Researcher: The target is an Hpt domain-containing protein from Desulfocapsaceae: MATAEWNTGCMAIPKEERIEQIQEYLVEKFHLPREQISEMLPNFIGALVSHMDKLDVAFRSGDLIALGRAGHTMKGALLNLGINDCVDIAFELEQKGKAMDTTTDYSALLGELRERLGGLIR

The starting design is a 69-residue minibinder: SMEEIKAELRRGLRLRASILLIPSEEAYRKLARDYVEFVARRKGVDVDELLRFFDEQYDDIVEEYRRSQ

A model of the two together, with the target as the first chain:
């Protein structure tokens, strides 16, 4: 009988909880008023949407080096926002893409990344 | 105090660099300038003084970002 190995609470975080996580991280790291961080949230979310789009474009192009570079950029953005539960996926995209690994299921990695970010980026 | 205002501004400029320098330094400069103007209005201080402060800090901010990558 198969077990539910994919069921982790951190992978399906509601949008509002994700926003609070980001705010807490940035307040602590930068010592800024929470209101300033809240005002910038649309720009932060927009950056994540842009990086997700670039990953999709690189994947569809078949250029694994470009996909790995886009993975590096997404990893950096995720780290800067404190979205640590998504960093491992972006890192794998980076490493496997730069290595031109043809055995990796990139579509599955992109799908999982989008799922974990889904409420935040729609 | 002006020192406290500049310290807060410096952290906000660094935060914006951390997330917004991609796609480009020009995009960052535009949004950072808007932020400087916002802080100047909110704090009731001379915007030109904060713009000069940003100009003085710019290279260090970008270098800090690049080193953190």
């Amino acid at each position: 009988m198969a077990t539910a190995e994919w069921n982790t609470g951190c992978m399906a975080i509601p949008k509002e909880e994700r926003i609070e996580q980001i705010q807490e991280y940035l307040v602590e790291k930068f010592h800024l008023p929470r209101e300033q961080i809240s005002e910038m949230l649309p720009n932060f979310i927009g950056a994540l949407v842009s990086h997700m789009d670039k990953l999709d474009v690189a994947f569809r192009s078949g250029d694994l080096i470009a996909l790995g570079r886009a993975g590096h950029t997404m990893k950096g953005a995720l780290l800067n926002l404190g979205i640590n539960d998504c960093v491992d996926i972006a890192f794998e995209l980076e490493q496997k893409g730069k290595a031109m690994d043809t055995t990796t299921d990139y579509s599955a990695l992109l799908g999982e990344l989008r799922e974990r970010l889904g409420g935040l980026i729609r | 105090s002006m020192e406290e205002i500049k310290a807060e501004l410096r952290r906000g400029l660094r935060l914006r660099a951390s997330i917004l320098l991609i796609p480009s330094e020009e995009a960052y400069r535009k949004l950072a300038r808007d932020y400087v103007e916002f802080v100047a209005r909110r704090k009731g201080v001379d915007v030109d003084e904060l713009l000069r402060f940003f100009d003085e800090q710019y290279d260090d901010i970008v270098e800090e970002y690049r080193r953190s990558q």

How does it sit?

Modeller: Every structure and binding outcome here is a computed prediction, with nothing measured in an assay. The binder's first helix lays Leu15 and Ile19 against a hydrophobic target patch that includes Leu26, Phe30, Phe44 and Leu81. Its Arg11 hydrogen-bonds to the backbone of target Phe30 and His31, while its Glu8 and second-helix Tyr35 both hydrogen-bond to target Gln36.

Researcher: Binder Leu31, in the second helix, grazes target Asn43. True or false: Leu31Ala would cost binding.

Modeller: False; predicted binding improves greatly, and this mutant becomes the incumbent, our best so far. Ala31 still grazes Asn43. Binder Arg16 gains a hydrogen bond to Asn43, and Tyr35 and Val39 reach target Met40 and Gln36 respectively, though Ile22 leaves target His51 and Thr73. The smaller side chain probably lets the helices settle closer.

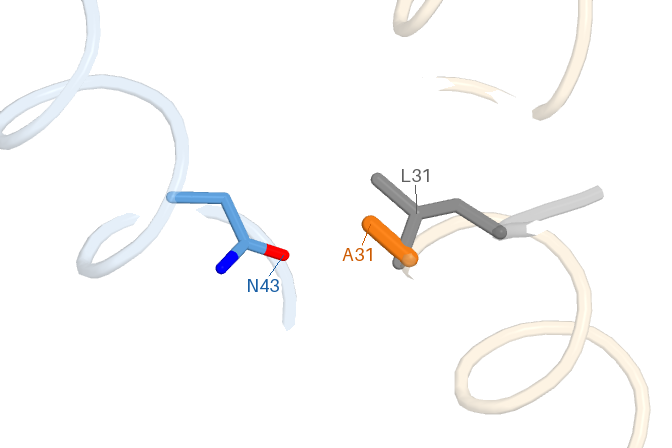
Leu31Ala beside target Asn43, with the old side chain gray, the new one orange and target residues blue. Only one of the repeated predictions is pictured each time, with dashes for its possible hydrogen bonds; only those that persist from model to model count as bonds in the text.

Researcher: Binder Ser18, in the first helix, rests on target Asn80. Verdict on Ser18Tyr?

Modeller: Strongly detrimental in the prediction. Tyrosine still meets Asn80, but binder Arg16 loses target Asn43 and Phe44, and Ile19 loses its backbone hydrogen bond to target His51. The ring may push the helix out of place.

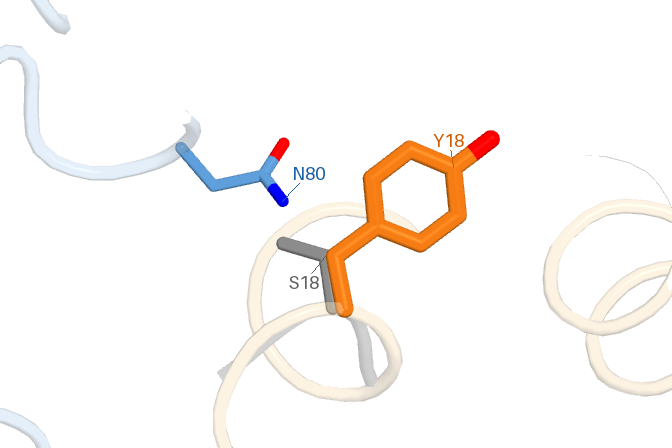
Ser18Tyr beside target Asn80.

Researcher: Binder Glu8 lies against target Pro33 and hydrogen-bonds to Gln36. Does Glu8Phe bind more tightly than the incumbent?

Modeller: No; predicted binding is far weaker, with no reliable placement of the binder. A bulky ring unable to make that hydrogen bond probably suits this spot poorly.

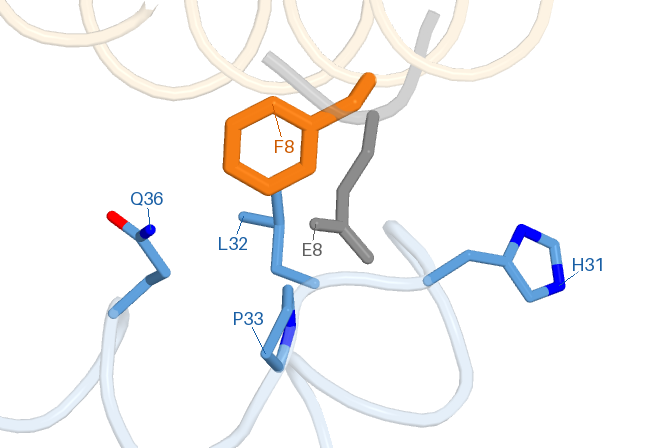
Glu8Phe with target His31, Leu32, Pro33 and Gln36.

Researcher: Binder Gly12, in the first helix, brushes target Leu32 and Met40. True or false: Gly12Lys would cost binding.

Modeller: True, the predicted loss is large, and the binding arrangement becomes uncertain. There may be no room for a long side chain.

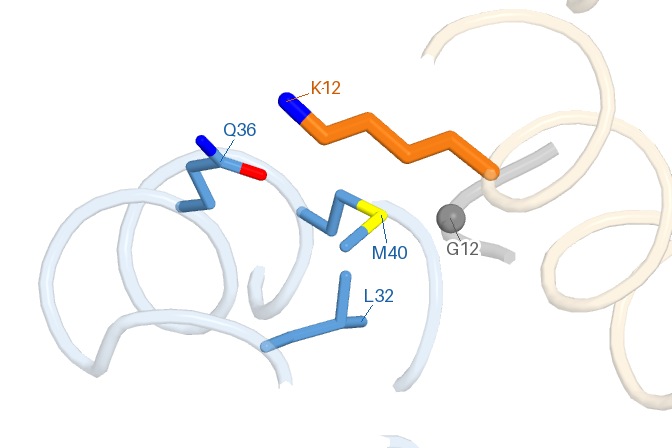
Gly12Lys with target Leu32, Gln36 and Met40.

Researcher: Back to binder Glu8, on target Pro33 and Gln36. Verdict on Glu8Asp?

Modeller: Predicted to be detrimental. Asp8 keeps Pro33, and its hydrogen bond with Gln36 now involves backbone. Binder Arg42 gains a salt bridge to target Glu39, but Tyr35, Phe38 and Val39 stop packing on target Gln36. The shorter acid may seat the second helix differently.

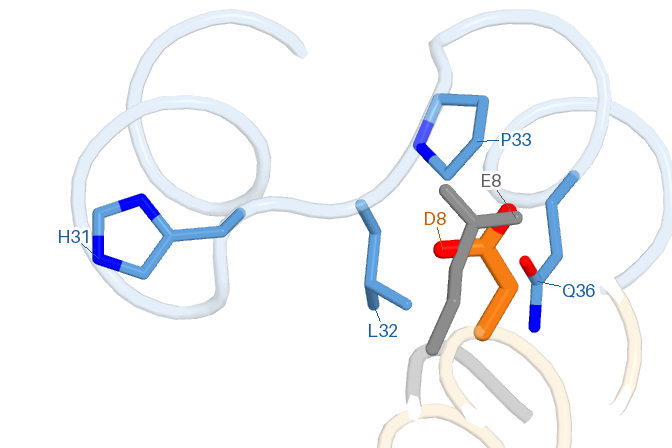
Glu8Asp with target His31, Leu32, Pro33 and Gln36.

Researcher: Does Gly12Gln, at the binder glycine skimming target Leu32 and Met40, tighten binding?

Modeller: No; binding is modelled as much weaker, again without a dependable pose. Glutamine is uncharged, so size seems the problem it shares with lysine.

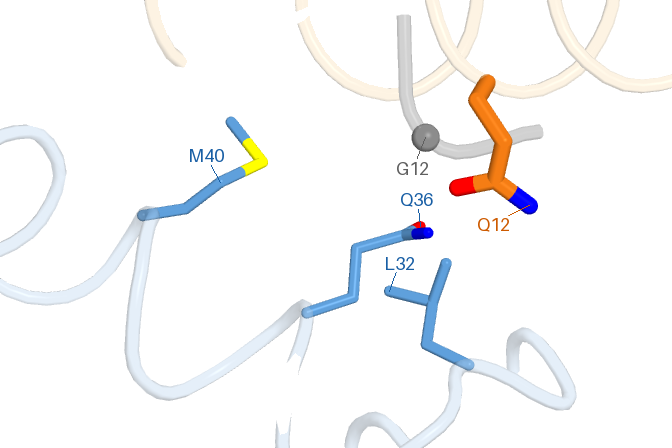
Gly12Gln with target Leu32, Gln36 and Met40.

Researcher: Binder Leu15 nestles against target Leu26, Phe30 and Phe44. True or false: Leu15Phe would weaken binding.

Modeller: True, and heavily so in the prediction. The ring adds target Leu32, Ile37 and Met40 but loses Phe44, while binder Arg16 and Ile19 lose their hydrogen bonds to target Asn43 and His51. Though hydrophobic, phenylalanine seems too large to let its neighbours sit properly.

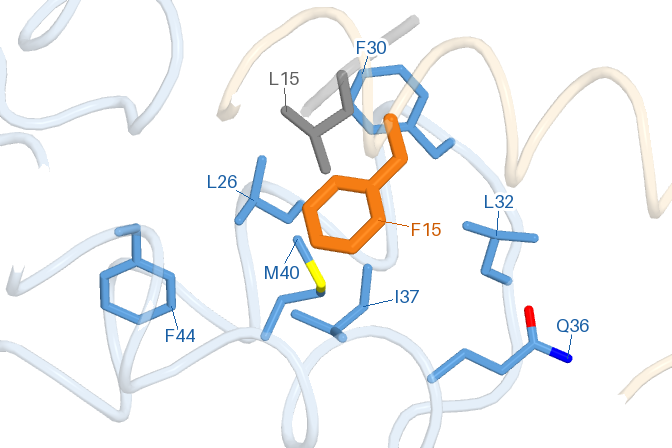
Leu15Phe among target Leu26, Phe30, Leu32, Ile37, Met40 and Phe44.

Researcher: And the verdict on Leu15Glu, in that same hydrophobic patch?

Modeller: Severely detrimental, as computed. The binder adopts a different pose, with Glu15 only skirting target Phe30. Burying a charge among nonpolar side chains is probably too costly.

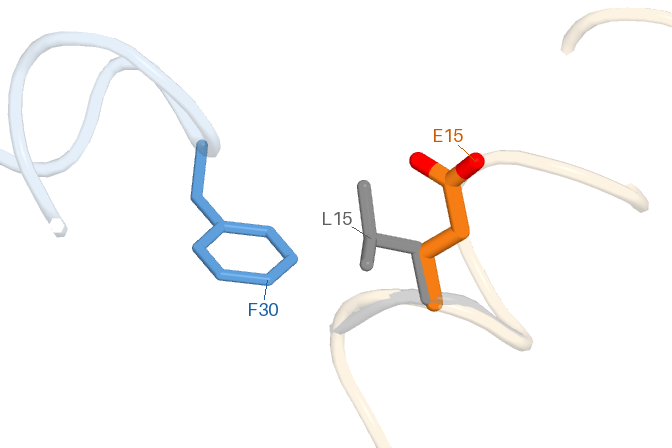
Leu15Glu near target Phe30, with the old binder laid onto the new pose.

Researcher: Binder loop residues Ile22 and Pro23 have no stable target contact in the incumbent. Does Ile22Ser/Pro23Tyr bind more tightly?

Modeller: No; expected binding is far weaker. Ser22 hydrogen-bonds to target His51 and Tyr23 meets target Ser50, but the hydrogen bonds from binder Arg16 and Ile19 disappear, as does Tyr35's contact with target Met40. The loop may be reshaped, though neither swap can be singled out.

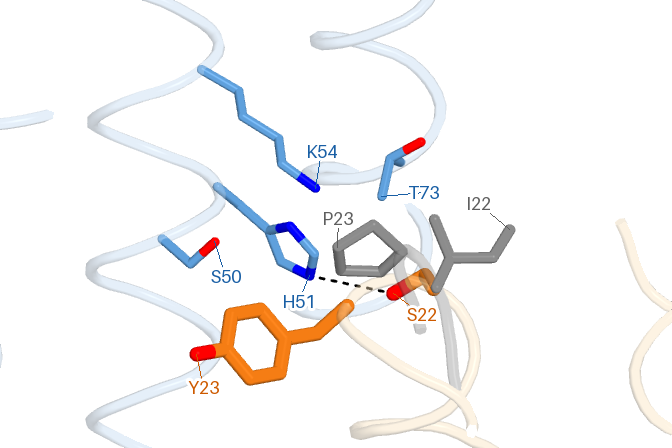
Ile22Ser/Pro23Tyr with target Ser50, His51, Lys54 and Thr73.

Researcher: Binder Ala31 grazes target Asn43, and the terminal Gln69 grazes target His72. True or false: Ala31Ser/Gln69Phe would cost binding.

Modeller: True, predicted binding falls. Neither new residue holds a target contact, and binder Arg16 and Val39 lose target Asn43 and Gln36 respectively. That partly undoes the gains seen with Ala31, but either swap could be responsible.

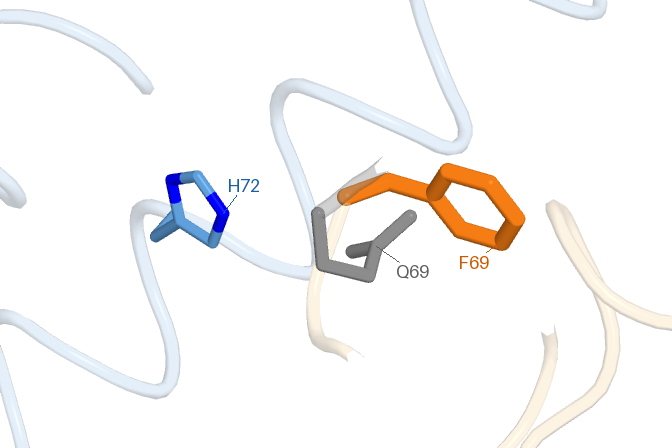
Gln69Phe beside target His72.

Researcher: Verdict on Pro23Val alone, where the binder's proline has no lasting contact?

Modeller: The prediction is strongly detrimental. Valine lightly touches target Ala47 and His51, and binder Ile19 loses its backbone bond to His51. That bond also vanishes in the Tyr23 mutant, suggesting proline's rigidity positions the end of the helix.

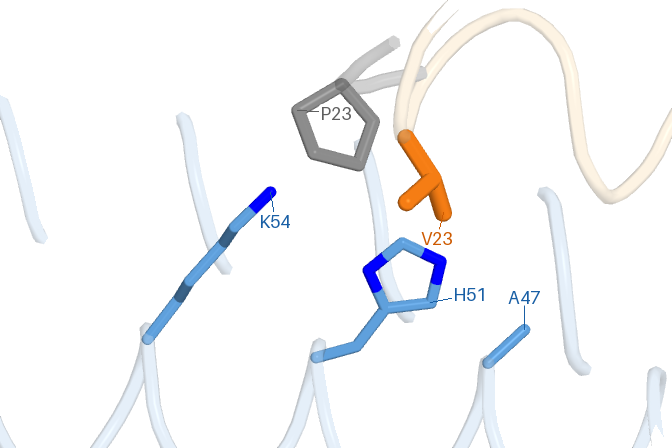
Pro23Val with target Ala47, His51 and Lys54.

Researcher: Besides that bond, binder Ile19 contacts target Phe44, Asn80 and Leu81. Binder Tyr35 lies on target Gln36 and Met40, hydrogen-bonding to the former. Does Ile19Asn/Tyr35Leu beat the incumbent?

Modeller: No; predicted binding is far weaker and no trustworthy pose emerges. One swap puts a polar group on a hydrophobic surface and the other removes a hydrogen-bonding ring, so either might explain it.

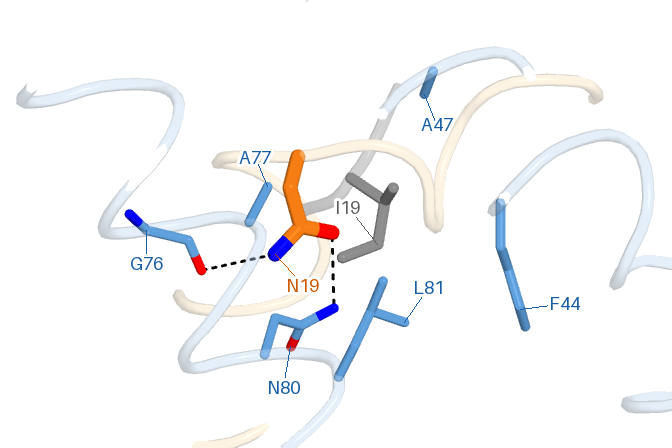
Ile19Asn with target Phe44, Ala47, Ala77, Asn80 and Leu81.

Researcher: Binder Ile22 still has no consistent partner. True or false: Ile22Gly would cost binding.

Modeller: False; predicted binding improves, making this the incumbent. Gly22 just brushes target Thr73, but binder Leu20 now reaches target Ala47, and Pro23 settles on target Ser50 and His51. Glycine's small size and backbone freedom probably let the loop approach.

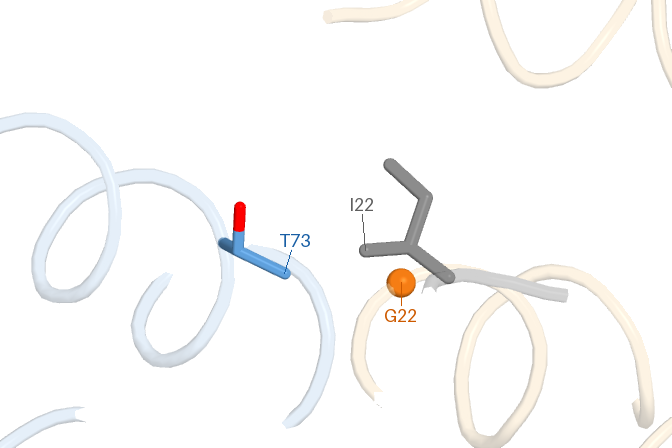
Ile22Gly beside target Thr73.

Researcher: Binder Arg29, in the second helix, makes no regular target contact. Verdict on Arg29Lys?

Modeller: Neutral in the prediction, so the incumbent stays. Lysine makes none either, and keeping the charge away from the interface presumably changes little.

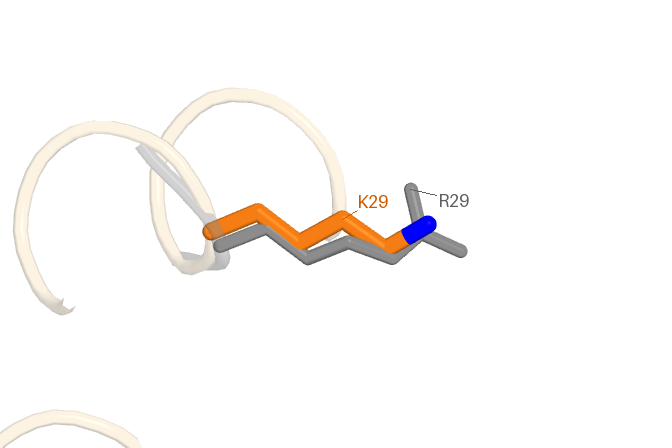
Arg29Lys, with no target residue close enough to draw.

Researcher: In the binder's first helix, Arg10 has no steady partner. Arg16 salt-bridges target Glu39, hydrogen-bonds to Asn43 and lies on Met40 and Phe44. Does Arg10Tyr/Arg16Met bind more tightly?

Modeller: Yes, it is predicted to, and it becomes the incumbent. Tyr10 stays off the target. Met16 keeps Met40 and Phe44 without the polar bonds, while binder Ser18 and Gln69 stop packing on target Asn80 and His72. Methionine may suit that nonpolar surface, but the swaps are not separated, and the contacts do not clearly explain the gain.

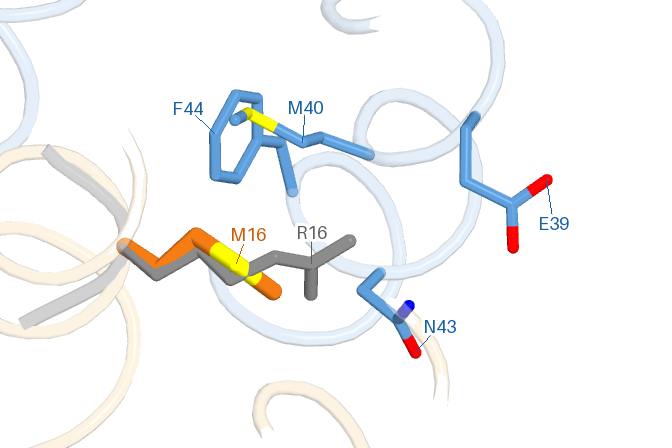
Arg16Met with target Glu39, Met40, Asn43 and Phe44.

Researcher: Binder Glu8 still holds target Pro33 and Gln36. True or false: Glu8Asp would cost this incumbent some binding.

Modeller: False; predicted binding is about the same, and the swap is not kept. Asp8 only skims target His31, Leu32, Pro33 and Gln36. The cost of shortening this acid seems to depend on the rest of the binder.

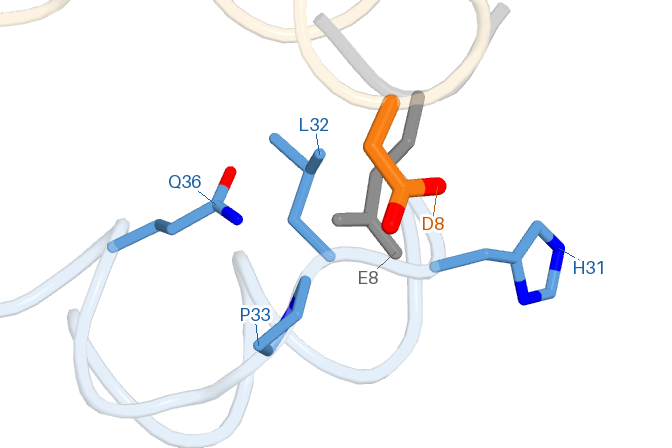
Glu8Asp in the newer design, with target His31, Leu32, Pro33 and Gln36.

Researcher: Binder Leu20, in the first helix, lies across target Asn43, Phe44 and Ala47. Verdict on Leu20Met?

Modeller: Neutral, as modelled, so leucine stays. Methionine covers the same residues, probably because it is similarly sized and nonpolar.

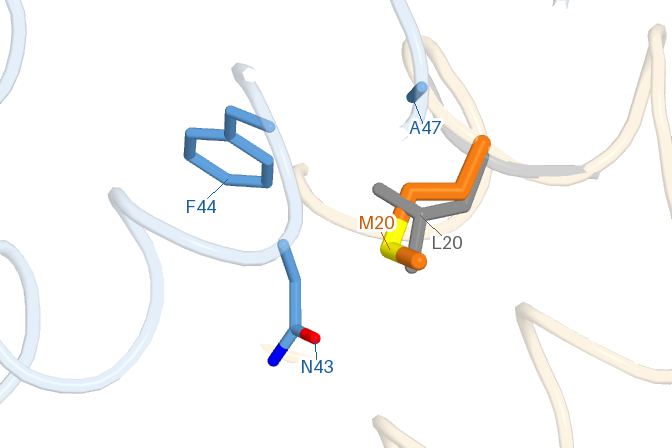
Leu20Met with target Asn43, Phe44 and Ala47.

Researcher: Which design is best overall?

Modeller: Arg10Tyr/Arg16Met/Ile22Gly/Leu31Ala, with a confidently modelled interface and far better predicted binding than the start. Its sequence is: SMEEIKAELYRGLRLMASILLGPSEEAYRKAARDYVEFVARRKGVDVDELLRFFDEQYDDIVEEYRRSQ

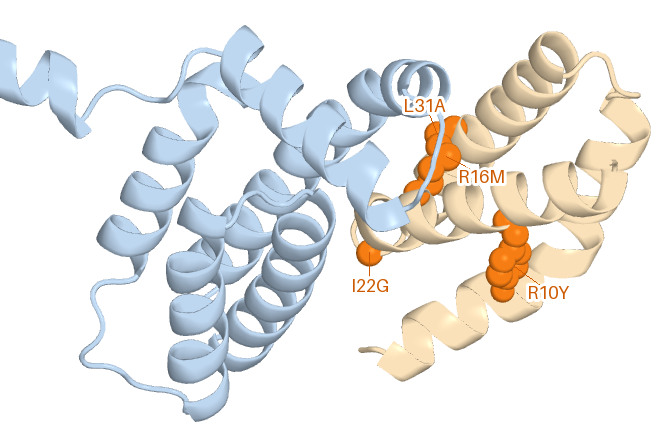
The final complex, with the target pale blue, the binder pale orange and side chains that differ from the start as orange spheres.

Researcher: What does this target want from a binder?

Modeller: The predictions favor a nonpolar face on the first helix: binder Leu15 on target Leu26, Phe30 and Phe44, Ile19 on target Phe44, Ala77 and Leu81, and leucine or methionine at binder position 20. Met16 fits over target Met40 and Phe44, though its benefit is seen only alongside Tyr10.

Around that core, the favored design hydrogen-bonds from binder Glu8 and Tyr35 to target Gln36, Arg11 to the target's Phe30 and His31 backbone, Ser18 to target Asn80, and Ile19's backbone to target His51. Binder Phe38 and Val39 also rest on target Gln36, and Arg42 salt-bridges target Glu35.

The predictions also favor small residues at binder Gly12, Ser18, Gly22 and Ala31, with Pro23 retained in the loop. They disfavor long side chains at binder position 12, aromatic rings at 8, 15 and 18, and a negative charge at 15.